Biochemist: The target is a helix-turn-helix DNA binding domain protein, with this sequence: MLSTGATISRTVENLLAIMVSEDRDRLAGSTVRRVYSEKLKALATHLGVSEAYLPRKIQAGTWDAKELDQLAEFFEMWPGDFVPGPGDAETETEKA

The starting antibody Fv is: VH: QVQLQESGAELVRPGASVKLSCKASGYTFTYAYMNWVKQRPGQGLEWIGNIYPGDGYINYNQKFKDKATLTVDKSSNTAYIQLSSPTSEDSAVYYCTRSRLIKSYWGQGTTLTVSA VL: DIQLTQSPALMSASPGEKVTMTCSASSSVSRMYWYQQKPRSSPKPWIYLASNLESGVPARFSGSGSGTSYSLTISSMEAEDAATYYCQQYSGSSSTFGGGTKLELK

Predicted structure:
């Protein structure tokens, strides 16, 4: 079982991979590494952290509530989409 | 709030070119693909294609490559689909939809009727 | 283009029955979505990224799958669930829809 922070990081990585897939089709000739680097740079800018720091932050899973909101904004998601499982969420799926 | 407002219903004669529009608001228009989807009465959904407004990159479903032309006007945040030489087979509801990553946003649909 | 085959094309279920429908892809896909559509209505986003429920979707719905095999499950059929369900995939920037599964109340 992943920690909440590790779960958020896994979701971020999955979403970045989706973005890379879309842009690689559009940017013919670009490498996966180059496209990923550009997406990582955009996210780092959005979060207000350095490009060098962001990969370590993702690895460490050190996310706070403000950063979760920023991730949700960047990826156009709900903050709850980044956190674990429907077990406790079943009572919260009646969002209203 | 993301909103996609499509143009009103159209009634055209066969062969009279038609252009449908989809005005986007609530997000940065140039950062997300705009998709077009066709649904004939009582039929399933067909993906026509999409366009990336930032640079004009287009993907077409091969079935629609010679029927549909996708364009955008970045100054008005509007996407267009033009149908060449319409026939009764083109009578359908046309949706614009935006999928960035996770969430899908849909316009209300535009009904096109091509009278015989 | 990746083809999506939805099975069954038509099914019926009584209230309370478990319902499972499938969406099979001709090759691996990166994103899978589900839509619910009722007569005379536009499609409604229902499930995104294979397993995440859209806001307002009842908890009795779930989605699962990866690669080429995906499913939508209703744990206990309700009358309001009678509708046609479509899957949609993206492979990179291109997309296709499945042919739909029409779910009727028995």
């Amino acid at each position: 079982m992943l920690s909440t922070g590790a779960t958020i990081s896994r979701t971020v990585e999955n979403l970045l991979a989706i973005m890379v897939s879309e842009d690689r089709d559009r940017l013919a000739g670009s490498t996966v590494r180059r496209v990923y680097s550009e997406k990582l740079k955009a996210l780092a800018t959005h979060l207000g952290v350095s490009e060098a720091y962001l990969p370590r932050k993702i690895q460490a899973g050190t996310w706070d509530a403000k950063e979760l909101d920023q991730l949700a904004e960047f990826f156009e998601m709900w903050p709850g989409d980044f956190v674990p499982g429907p077990g406790d969420a079943e009572t919260e799926t009646e969002k209203a | 709030q993301v909103q996609l407002q499509e143009s009103g219903a159209e009634l055209v004669r066969p062969g009279a070119s038609v252009k449908l529009s989809c005005k986007a608001s609530g997000y940065t228009f140039t950062y997300a693909y705009m998709n077009w989807v066709k649904q004939r009465p009582g039929q399933g959904l067909e993906w026509i294609g999409n366009i990336y407004p930032g640079d004009g990159y287009i993907n077409y479903n091969q079935k629609f490559k010679d029927k549909a032309t996708l364009t955008v006007d970045k100054s008005s945040n509007t996407a267009y689909i033009q149908l060449s030489s319409p026939t009764s087979e083109d009578s359908a509801v046309y949706y614009c939809t935006r999928s960035r990553l996770i969430k899908s946003y849909w316009g209300q649909g535009t009904t096109l009727t091509v009278s015989a | 283009d990746i083809q999506l085959t939805q099975s069954p094309a038509l099914m019926s279920a009584s209230p309370g029955e478990k319902v499972t429908m499938t969406c099979s892809a001709s090759s691996s896909v990166s994103r899978m979505y589900w839509y619910q559509q009722k007569p005379r209505s536009s499609p409604k986003p229902w499930i995104y990224l294979a397993s995440n429920l859209e806001s307002g979707v009842p908890a009795r719905f779930s989605g699962s799958g990866s690669g080429t095999s995906y499913s939508l499950t209703i744990s206990s059929m309700e009358a309001e669930d009678a509708a046609t369900y479509y899957c949609q995939q993206y492979s990179g920037s291109s997309s296709t829809f499945g042919g739909g599964t029409k779910l009727e109340l028995k």

Where does it sit?

Structural biologist: On a largely helical surface. H: and L: mark the antibody's heavy and light chains, each numbered sequentially, and unprefixed residues are the target's. CDR-H3 lies against hydrophobic Leu15, Met19, Phe75 and Met77, while CDR-H2 gathers around Arg26 and the light chain reaches Ile18, Glu22, Asp25 and Asp81. All structures and outcomes here come from computation, not experiment.

Biochemist: The starting design is our running best. Does L:Y48D/L:S93P undermine what it does well?

Structural biologist: Yes, predicted binding is far worse, with no reliable pose. Framework L:Tyr48 hydrogen-bonds to Asp81, which an aspartate would probably repel. In CDR-L3, L:Ser93 bonds to Asp25 through its backbone, and proline has no amide hydrogen to donate. Either swap could be responsible.

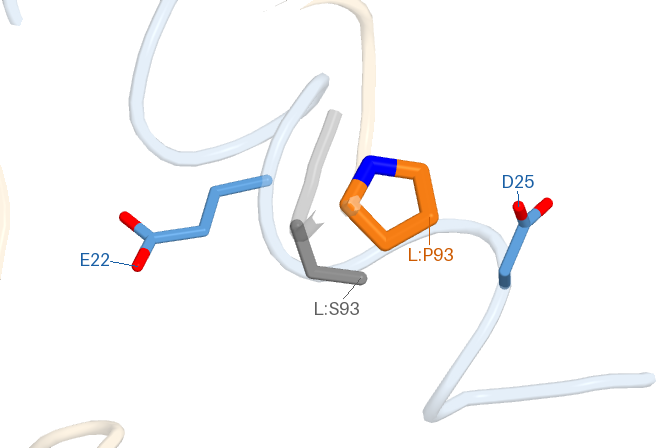
L:S93P near Glu22 and Asp25, with the old side chain gray, the new one orange and target residues blue. Dashes in these pictures mark polar contacts in a single prediction; only those that persist from model to model count as bonds in the text.

Biochemist: Should H:G54Y/H:Y57I be considered a gain-of-binding variant?

Structural biologist: No, it is predicted to lose binding, and its placement is uncertain. In CDR-H2, H:Tyr57 lies against Asp25 and Arg26 and hydrogen-bonds to the Asp25 backbone, which isoleucine's side chain cannot do. H:Gly54 makes no lasting contact, but a tyrosine there might strain the loop.

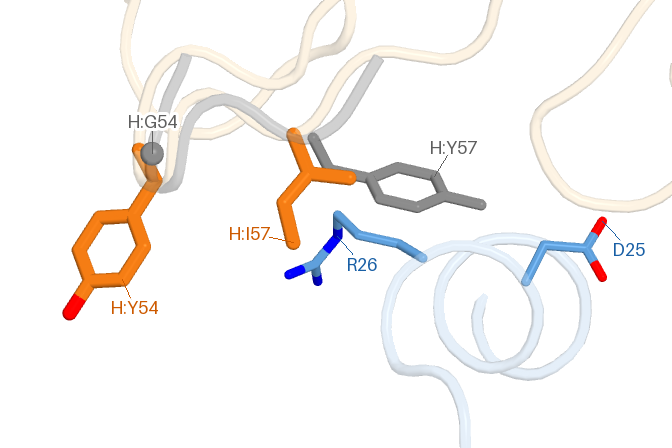
H:Y57I and H:G54Y with Asp25 and Arg26.

Biochemist: Can H:R98E/H:L101F out-bind the running best?

Structural biologist: No, it falls short in the prediction, without a dependable pose. Both swaps are in CDR-H3. H:Arg98 forms a salt bridge with Glu76, so glutamate likely turns attraction into repulsion. H:Leu101 rests on Met19 and Phe75, where a rigid ring may fit less easily.

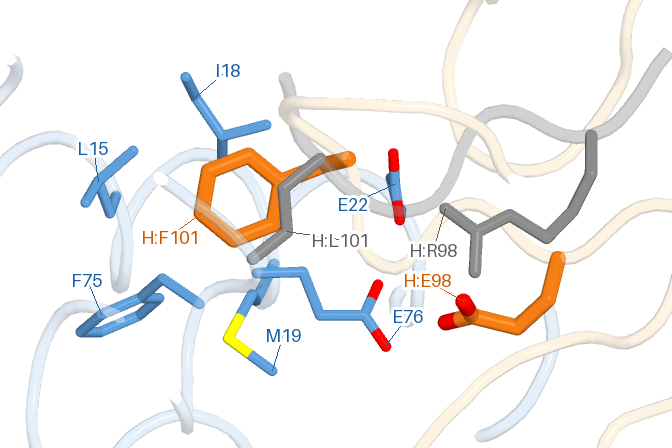
H:L101F and H:R98E among Leu15, Ile18, Met19, Glu22, Phe75 and Glu76.

Biochemist: Following H:Y27F/H:D55E, how does the binder compare?

Structural biologist: It is predicted to bind worse, and no pose is convincing. H:Tyr27 in CDR-H1 only grazes Glu76, while H:Asp55 in CDR-H2 makes a salt bridge with Arg26. Glutamate keeps the charge but adds a carbon, so the geometry of that bridge may matter.

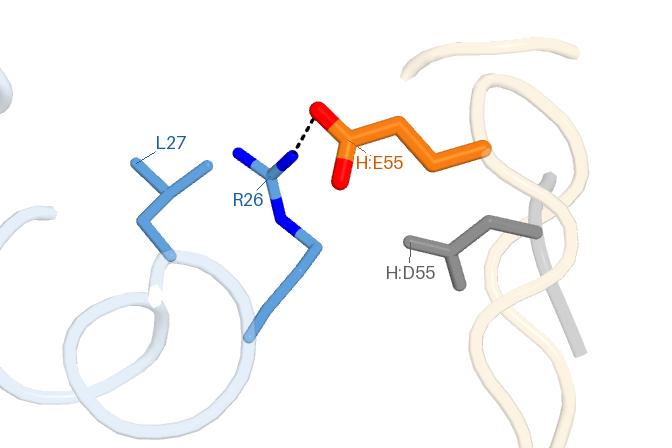
H:D55E beside Arg26 and Leu27.

Biochemist: Does H:F29S/H:Y31W/H:Y57I/H:L101V undermine the running best?

Structural biologist: No, it builds on it with a large predicted gain, and we carry it forward. The pose shifts. H:Val101 contacts Leu15, Ile18 and Met19, where leucine contacted Met19 and Phase-adjacent Phe75, so the shorter side chain may sit better on that hydrophobic patch. H:Ile57 keeps Arg26 and gives up Asp25, which shows that the tyrosine's hydrogen bond is dispensable here.

Neither CDR-H1 position, 29 or 31, has a steady contact before or after. Elsewhere, H:Tyr33 gains packing and a hydrogen bond with Arg26, H:Val2 reaches Glu76, and L:Arg31 leaves Ile18. No single swap can take the credit.

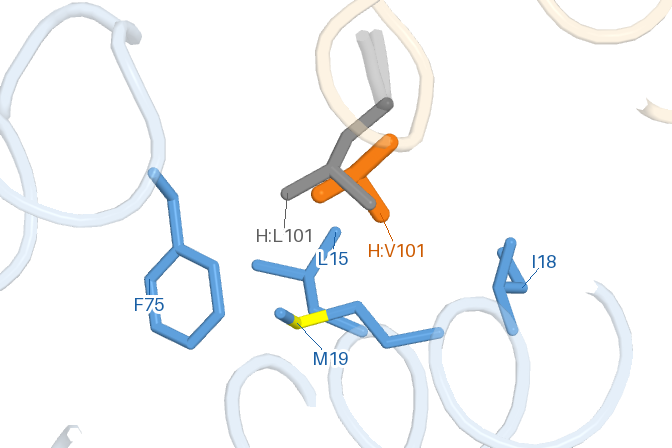
H:L101V with Leu15, Ile18, Met19 and Phe75.

Biochemist: Would you call H:Y105D/L:S93G a gain-of-binding variant?

Structural biologist: No, the computed loss is large and the pose unresolved. H:Tyr105 in CDR-H3 lies against Glu76 and hydrogen-bonds to its backbone. Aspartate removes the ring and probably brings like charges together. L:Ser93 now only brushes Asp25, though glycine could loosen its loop.

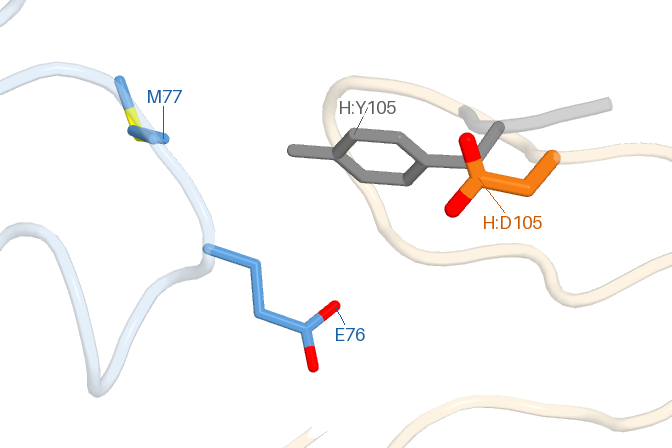
H:Y105D next to Glu76 and Met77.

Biochemist: Can H:Y33H/H:D55S beat the running best?

Structural biologist: No, it is predicted to fall far short, with no trustworthy placement. H:Tyr33 in CDR-H1 spans Glu22 and Arg26, and the shorter histidine may not reach as well. Serine cannot replace the salt bridge from H:Asp55. Two holds on Arg26 are probably weakened together.

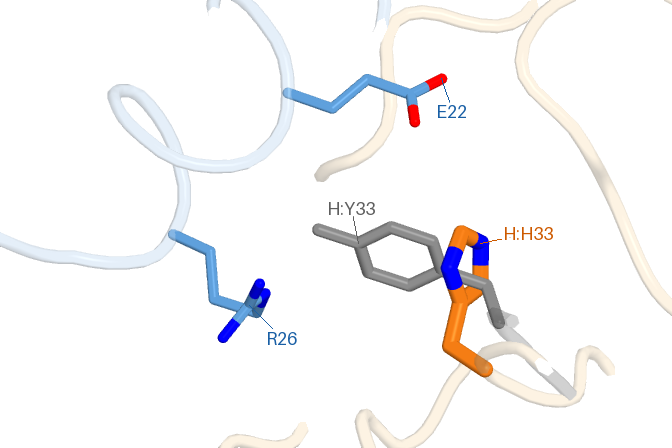
H:Y33H near Glu22 and Arg26, with the variant overlaid on the earlier design's pose.

Biochemist: How does binding compare after H:Y33R/L:S55D?

Structural biologist: It is far worse in the model, which finds no clear pose. Arginine might pair with Glu22, but its bulky charged tip could sit poorly beside Arg26, tyrosine's other partner. L:Ser55 in CDR-L2 scarcely meets Trp78, so the contacts say little about an aspartate there.

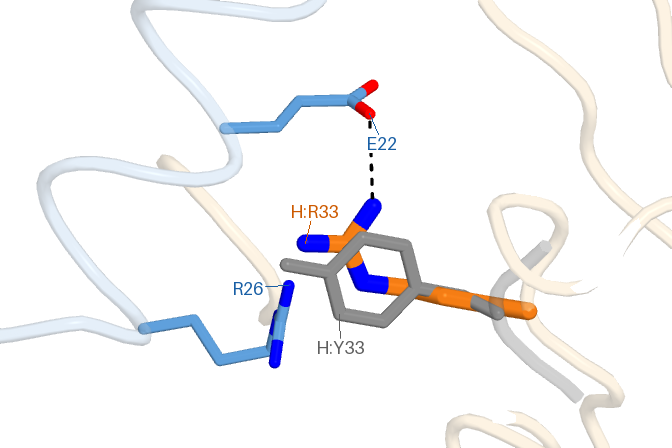
H:Y33R with Glu22 and Arg26.

Biochemist: Does H:S29L/L:S55F/L:G92K/L:S93A undermine the running best?

Structural biologist: Yes, severely by prediction, and the pose is in doubt. H:Ser29 has no steady contact, and L:Ser55, L:Gly92 and L:Ser93 just skim Trp78, Glu22 and Asp25, respectively. Three swaps add bulk, so crowding is possible, but the contacts don't explain the loss.

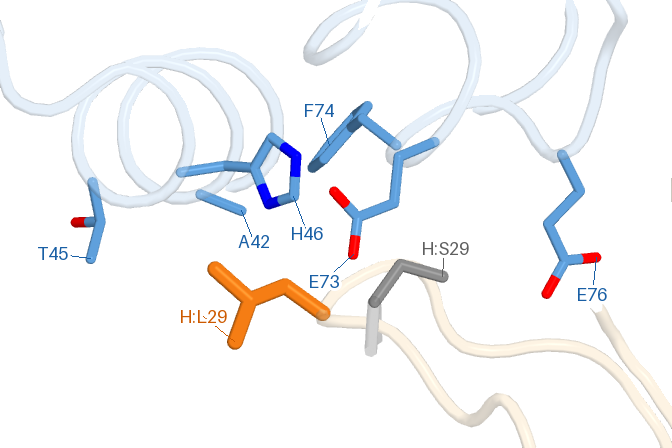
H:S29L with Ala42, Thr45, His46, Glu73, Phe74 and Glu76.

Biochemist: Should H:T28G/H:Y33E/H:I57M/H:R100L count as gaining binding?

Structural biologist: No, predicted binding drops sharply and no pose is credible. H:Arg100 in CDR-H3 rests on Glu76 and hydrogen-bonds to the Phe74 backbone, but leucine has no polar tip. H:Glu33 would put an acid near Glu22. The packing of H:Thr28 on Glu73 and H:Ile57 on Arg26 is also at risk, so the cause is unclear.

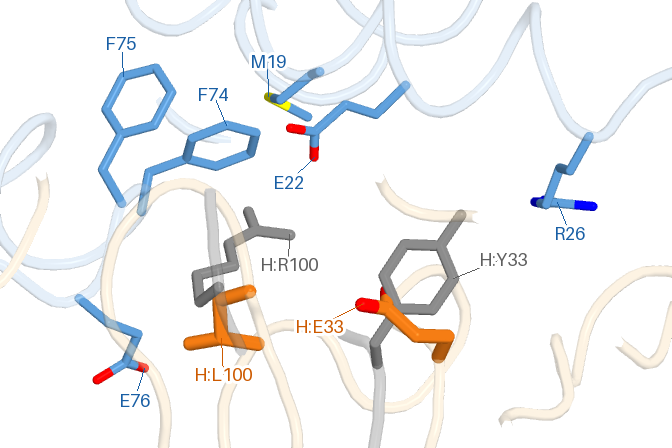
H:R100L and H:Y33E among Met19, Glu22, Arg26, Phe74, Phe75 and Glu76.

Biochemist: Can H:T28D/H:Y33K out-bind the running best?

Structural biologist: No, it roughly ties in the prediction, so the running best stays. H:Lys33 trades tyrosine's contacts with Arg26 for a salt bridge to Glu22, and H:Tyr52 also engages Glu22. H:Arg100 gains packing on Phe74, while H:Asp28 loses threonine's contact with Glu73 and H:Ile57 leaves Arg26. Gains and losses seem to cancel. Slender lysine may fit where arginine doesn't, though their companion swaps differ.

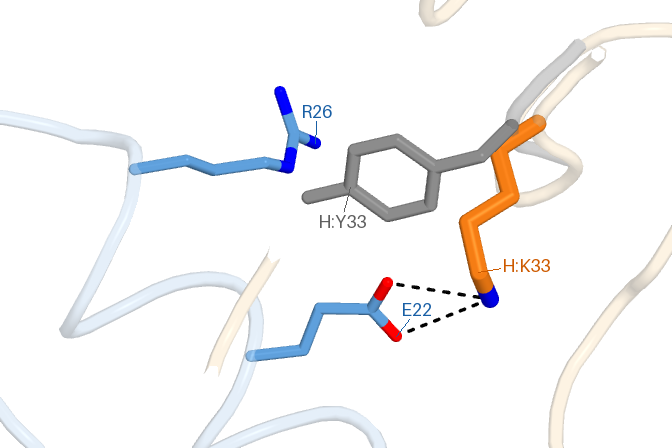
H:Y33K beside Glu22 and Arg26.

Biochemist: Following H:S29A/L:R31I, where does the binder stand?

Structural biologist: It is expected to bind far worse. In CDR-L1, L:Ile31 gains hydrophobic contact with Ile18 but gives up arginine's salt bridge to Glu22. L:Ser91 adds a hydrogen bond to Asp25, and H:Ala29, like serine, has no steady partner. The lost charge pair is the likeliest cause.

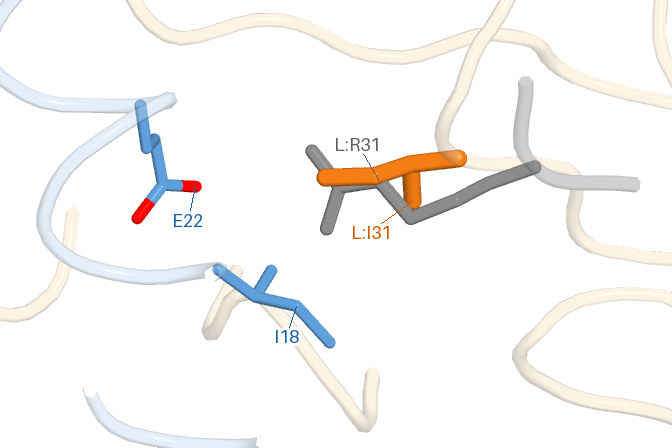
L:R31I with Ile18 and Glu22.

Biochemist: Does H:S29M/H:Y52E undermine the running best?

Structural biologist: Yes, the predicted loss is large, with no settled pose. H:Tyr52 in CDR-H2 lies against Arg26. Glutamate offers a complementary charge but lacks the ring's broad surface and could be repelled by nearby acids. Methionine also adds bulk where H:Ser29 makes no steady contact.

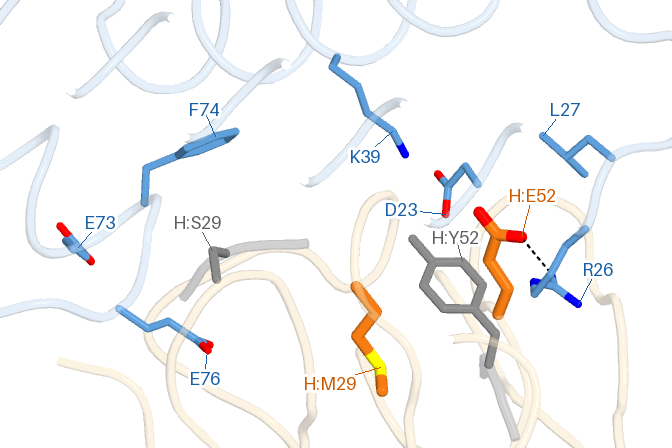
H:Y52E and H:S29M with Asp23, Arg26, Leu27, Lys39, Glu73, Phe74 and Glu76.

Biochemist: Should H:S99T/H:I102V be considered a gain-of-binding variant?

Structural biologist: Yes, it gains predicted binding and becomes the running best. In CDR-H3, H:Val102 keeps isoleucine's contacts with Leu15 and Met77 using one carbon fewer, and position 99 still has no steady contact. L:Arg31 regains Ile18, while H:Tyr33 loses its hydrogen bond to Arg26. The loop may fit more snugly, but the contacts don't clearly account for the gain.

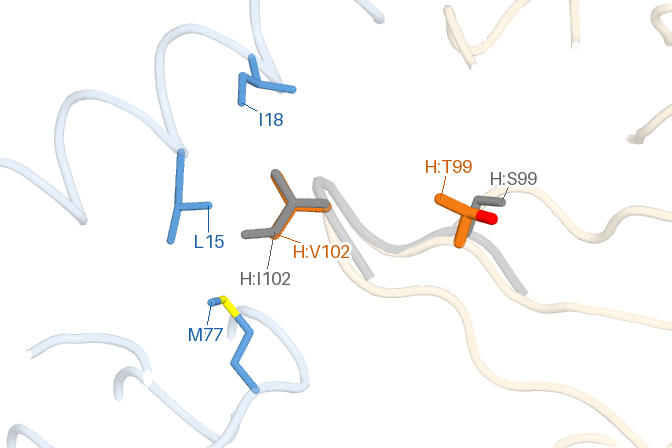
H:I102V and H:S99T near Leu15, Ile18 and Met77.

Biochemist: Can H:P53V/L:Y90S out-bind that design?

Structural biologist: Yes, by prediction it can, and both swaps are kept. Position 53 in CDR-H2 has no lasting contact either way, and L:Ser90 in CDR-L3 drops tyrosine's faint contact with Glu22. The benefit looks indirect, perhaps from letting the loops settle. H:Ser29 gains a backbone hydrogen bond to Glu76, H:Trp31 meets Met19, and H:Tyr27 moves from Glu76 to Glu73, although H:Arg100 loses contact with Phe75.

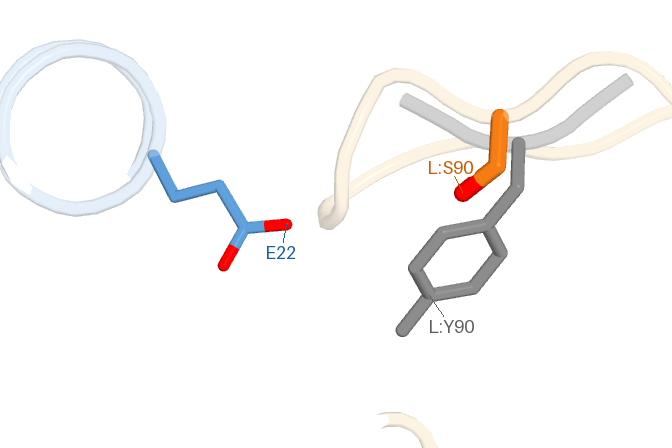
L:Y90S near Glu22.

Biochemist: How does the binder compare following H:Y52F/H:R100Y/L:R31I/L:G92I?

Structural biologist: Its modelled binding is far worse. H:Phe52 still lies on Arg26, and L:Ile92 packs against Glu22 and Asp25, improving on glycine's slight touch. H:Tyr100 keeps the bond to the Phe74 backbone and adds Phe75. But the salt bridges from H:Arg100 to Glu76 and L:Arg31 to Glu22 both vanish, and H:Trp31 leaves Glu38 and Ala42. Extra packing apparently cannot make up for those losses.

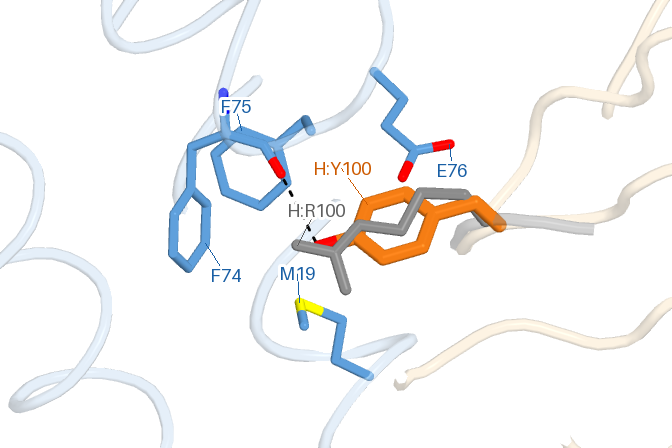
H:R100Y with Met19, Phe74, Phe75 and Glu76.

Biochemist: Does H:R98E/L:L49V undermine the running best?

Structural biologist: Yes, predicted binding falls steeply. H:Glu98 loses arginine's salt bridge to Glu76, and in CDR-L2 the shorter L:Val49 loses leucine's contact with Ile18. The pose shifts, taking H:Trp31 to Glu22 and Asp23, while H:Val2 and H:Ser29 let go of Glu76. Charge repulsion would fit both variants carrying H:R98E, though neither isolates it.

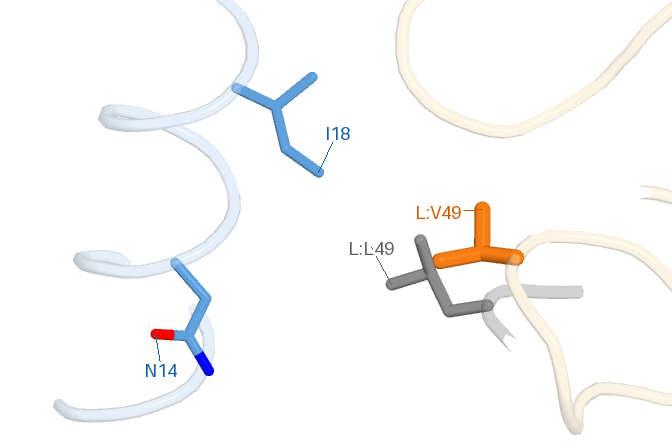
L:L49V beside Asn14 and Ile18.

Biochemist: Is H:V101L/L:R31E a gain-of-binding variant?

Structural biologist: No, it loses heavily in the prediction. H:Leu101 keeps valine's three partners and adds Phe75, but L:Glu31 loses arginine's contacts with Ile18 and Glu22, including the salt bridge. L:Leu49 also leaves Ile18, and L:Ser93 loses a hydrogen bond to Asp25. I suspect the charge reversal, since every replacement of L:Arg31 accompanies a large loss.

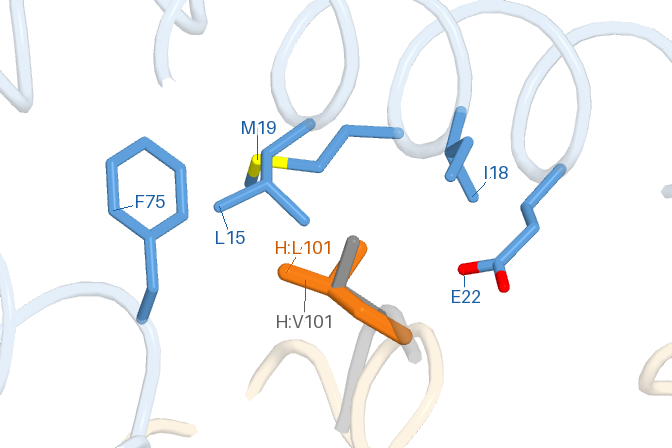
H:V101L among Leu15, Ile18, Met19, Glu22 and Phe75.

Biochemist: Which design is best overall?

Structural biologist: The one carrying H:F29S/H:Y31W/H:P53V/H:Y57I/H:S99T/H:L101V/H:I102V/L:Y90S. It is predicted to bind far better than the start, with a confidently modelled interface. Its sequence is: VH: QVQLQESGAELVRPGASVKLSCKASGYTSTWAYMNWVKQRPGQGLEWIGNIYVGDGIINYNQKFKDKATLTVDKSSNTAYIQLSSPTSEDSAVYYCTRTRVVKSYWGQGTTLTVSA VL: DIQLTQSPALMSASPGEKVTMTCSASSSVSRMYWYQQKPRSSPKPWIYLASNLESGVPARFSGSGSGTSYSLTISSMEAEDAATYYCQQSSGSSSTFGGGTKLELK

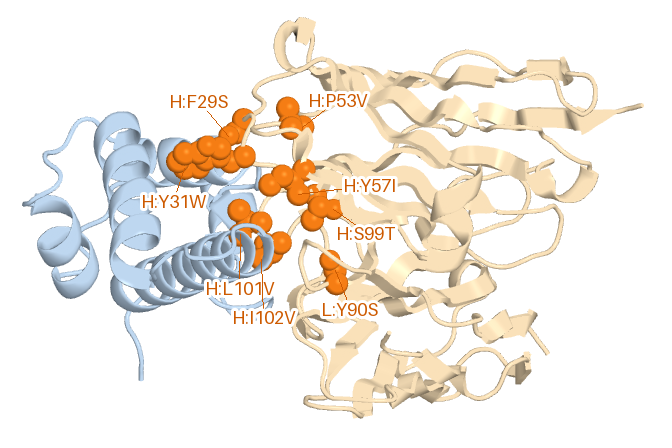
The whole final complex, with the target pale blue, the binder pale orange and side chains that differ from the start as orange spheres.

Biochemist: So what does this target want from a binder?

Structural biologist: The predictions favor a hydrophobic center ringed by matched charges, though the swaps always come in groups, so each preference is an inference. Compact valines at H:101 and H:102 cover Leu15, Ile18, Met19 and Met77, helped by L:Leu49 on Ile18. The acids call for positive partners: L:Arg31 for Glu22, H:Arg98 and H:Arg100 for Glu76, and H:Lys103 for Asp81. H:Tyr105 and a small H:Ser29 add hydrogen bonds to Glu76.

Arg26 suits H:Asp55 together with packing from H:Tyr33, H:Tyr52 and H:Ile57, although lysine is tolerated at H:33 in one variant. H:Trp31 spreads a broad ring across Met19, Glu38, Lys39 and Ala42. The predictions argue against placing acids opposite Glu22, Glu76 or Asp81, adding bulk at H:29, and above all trading the arginines' salt bridges for more hydrophobic contact.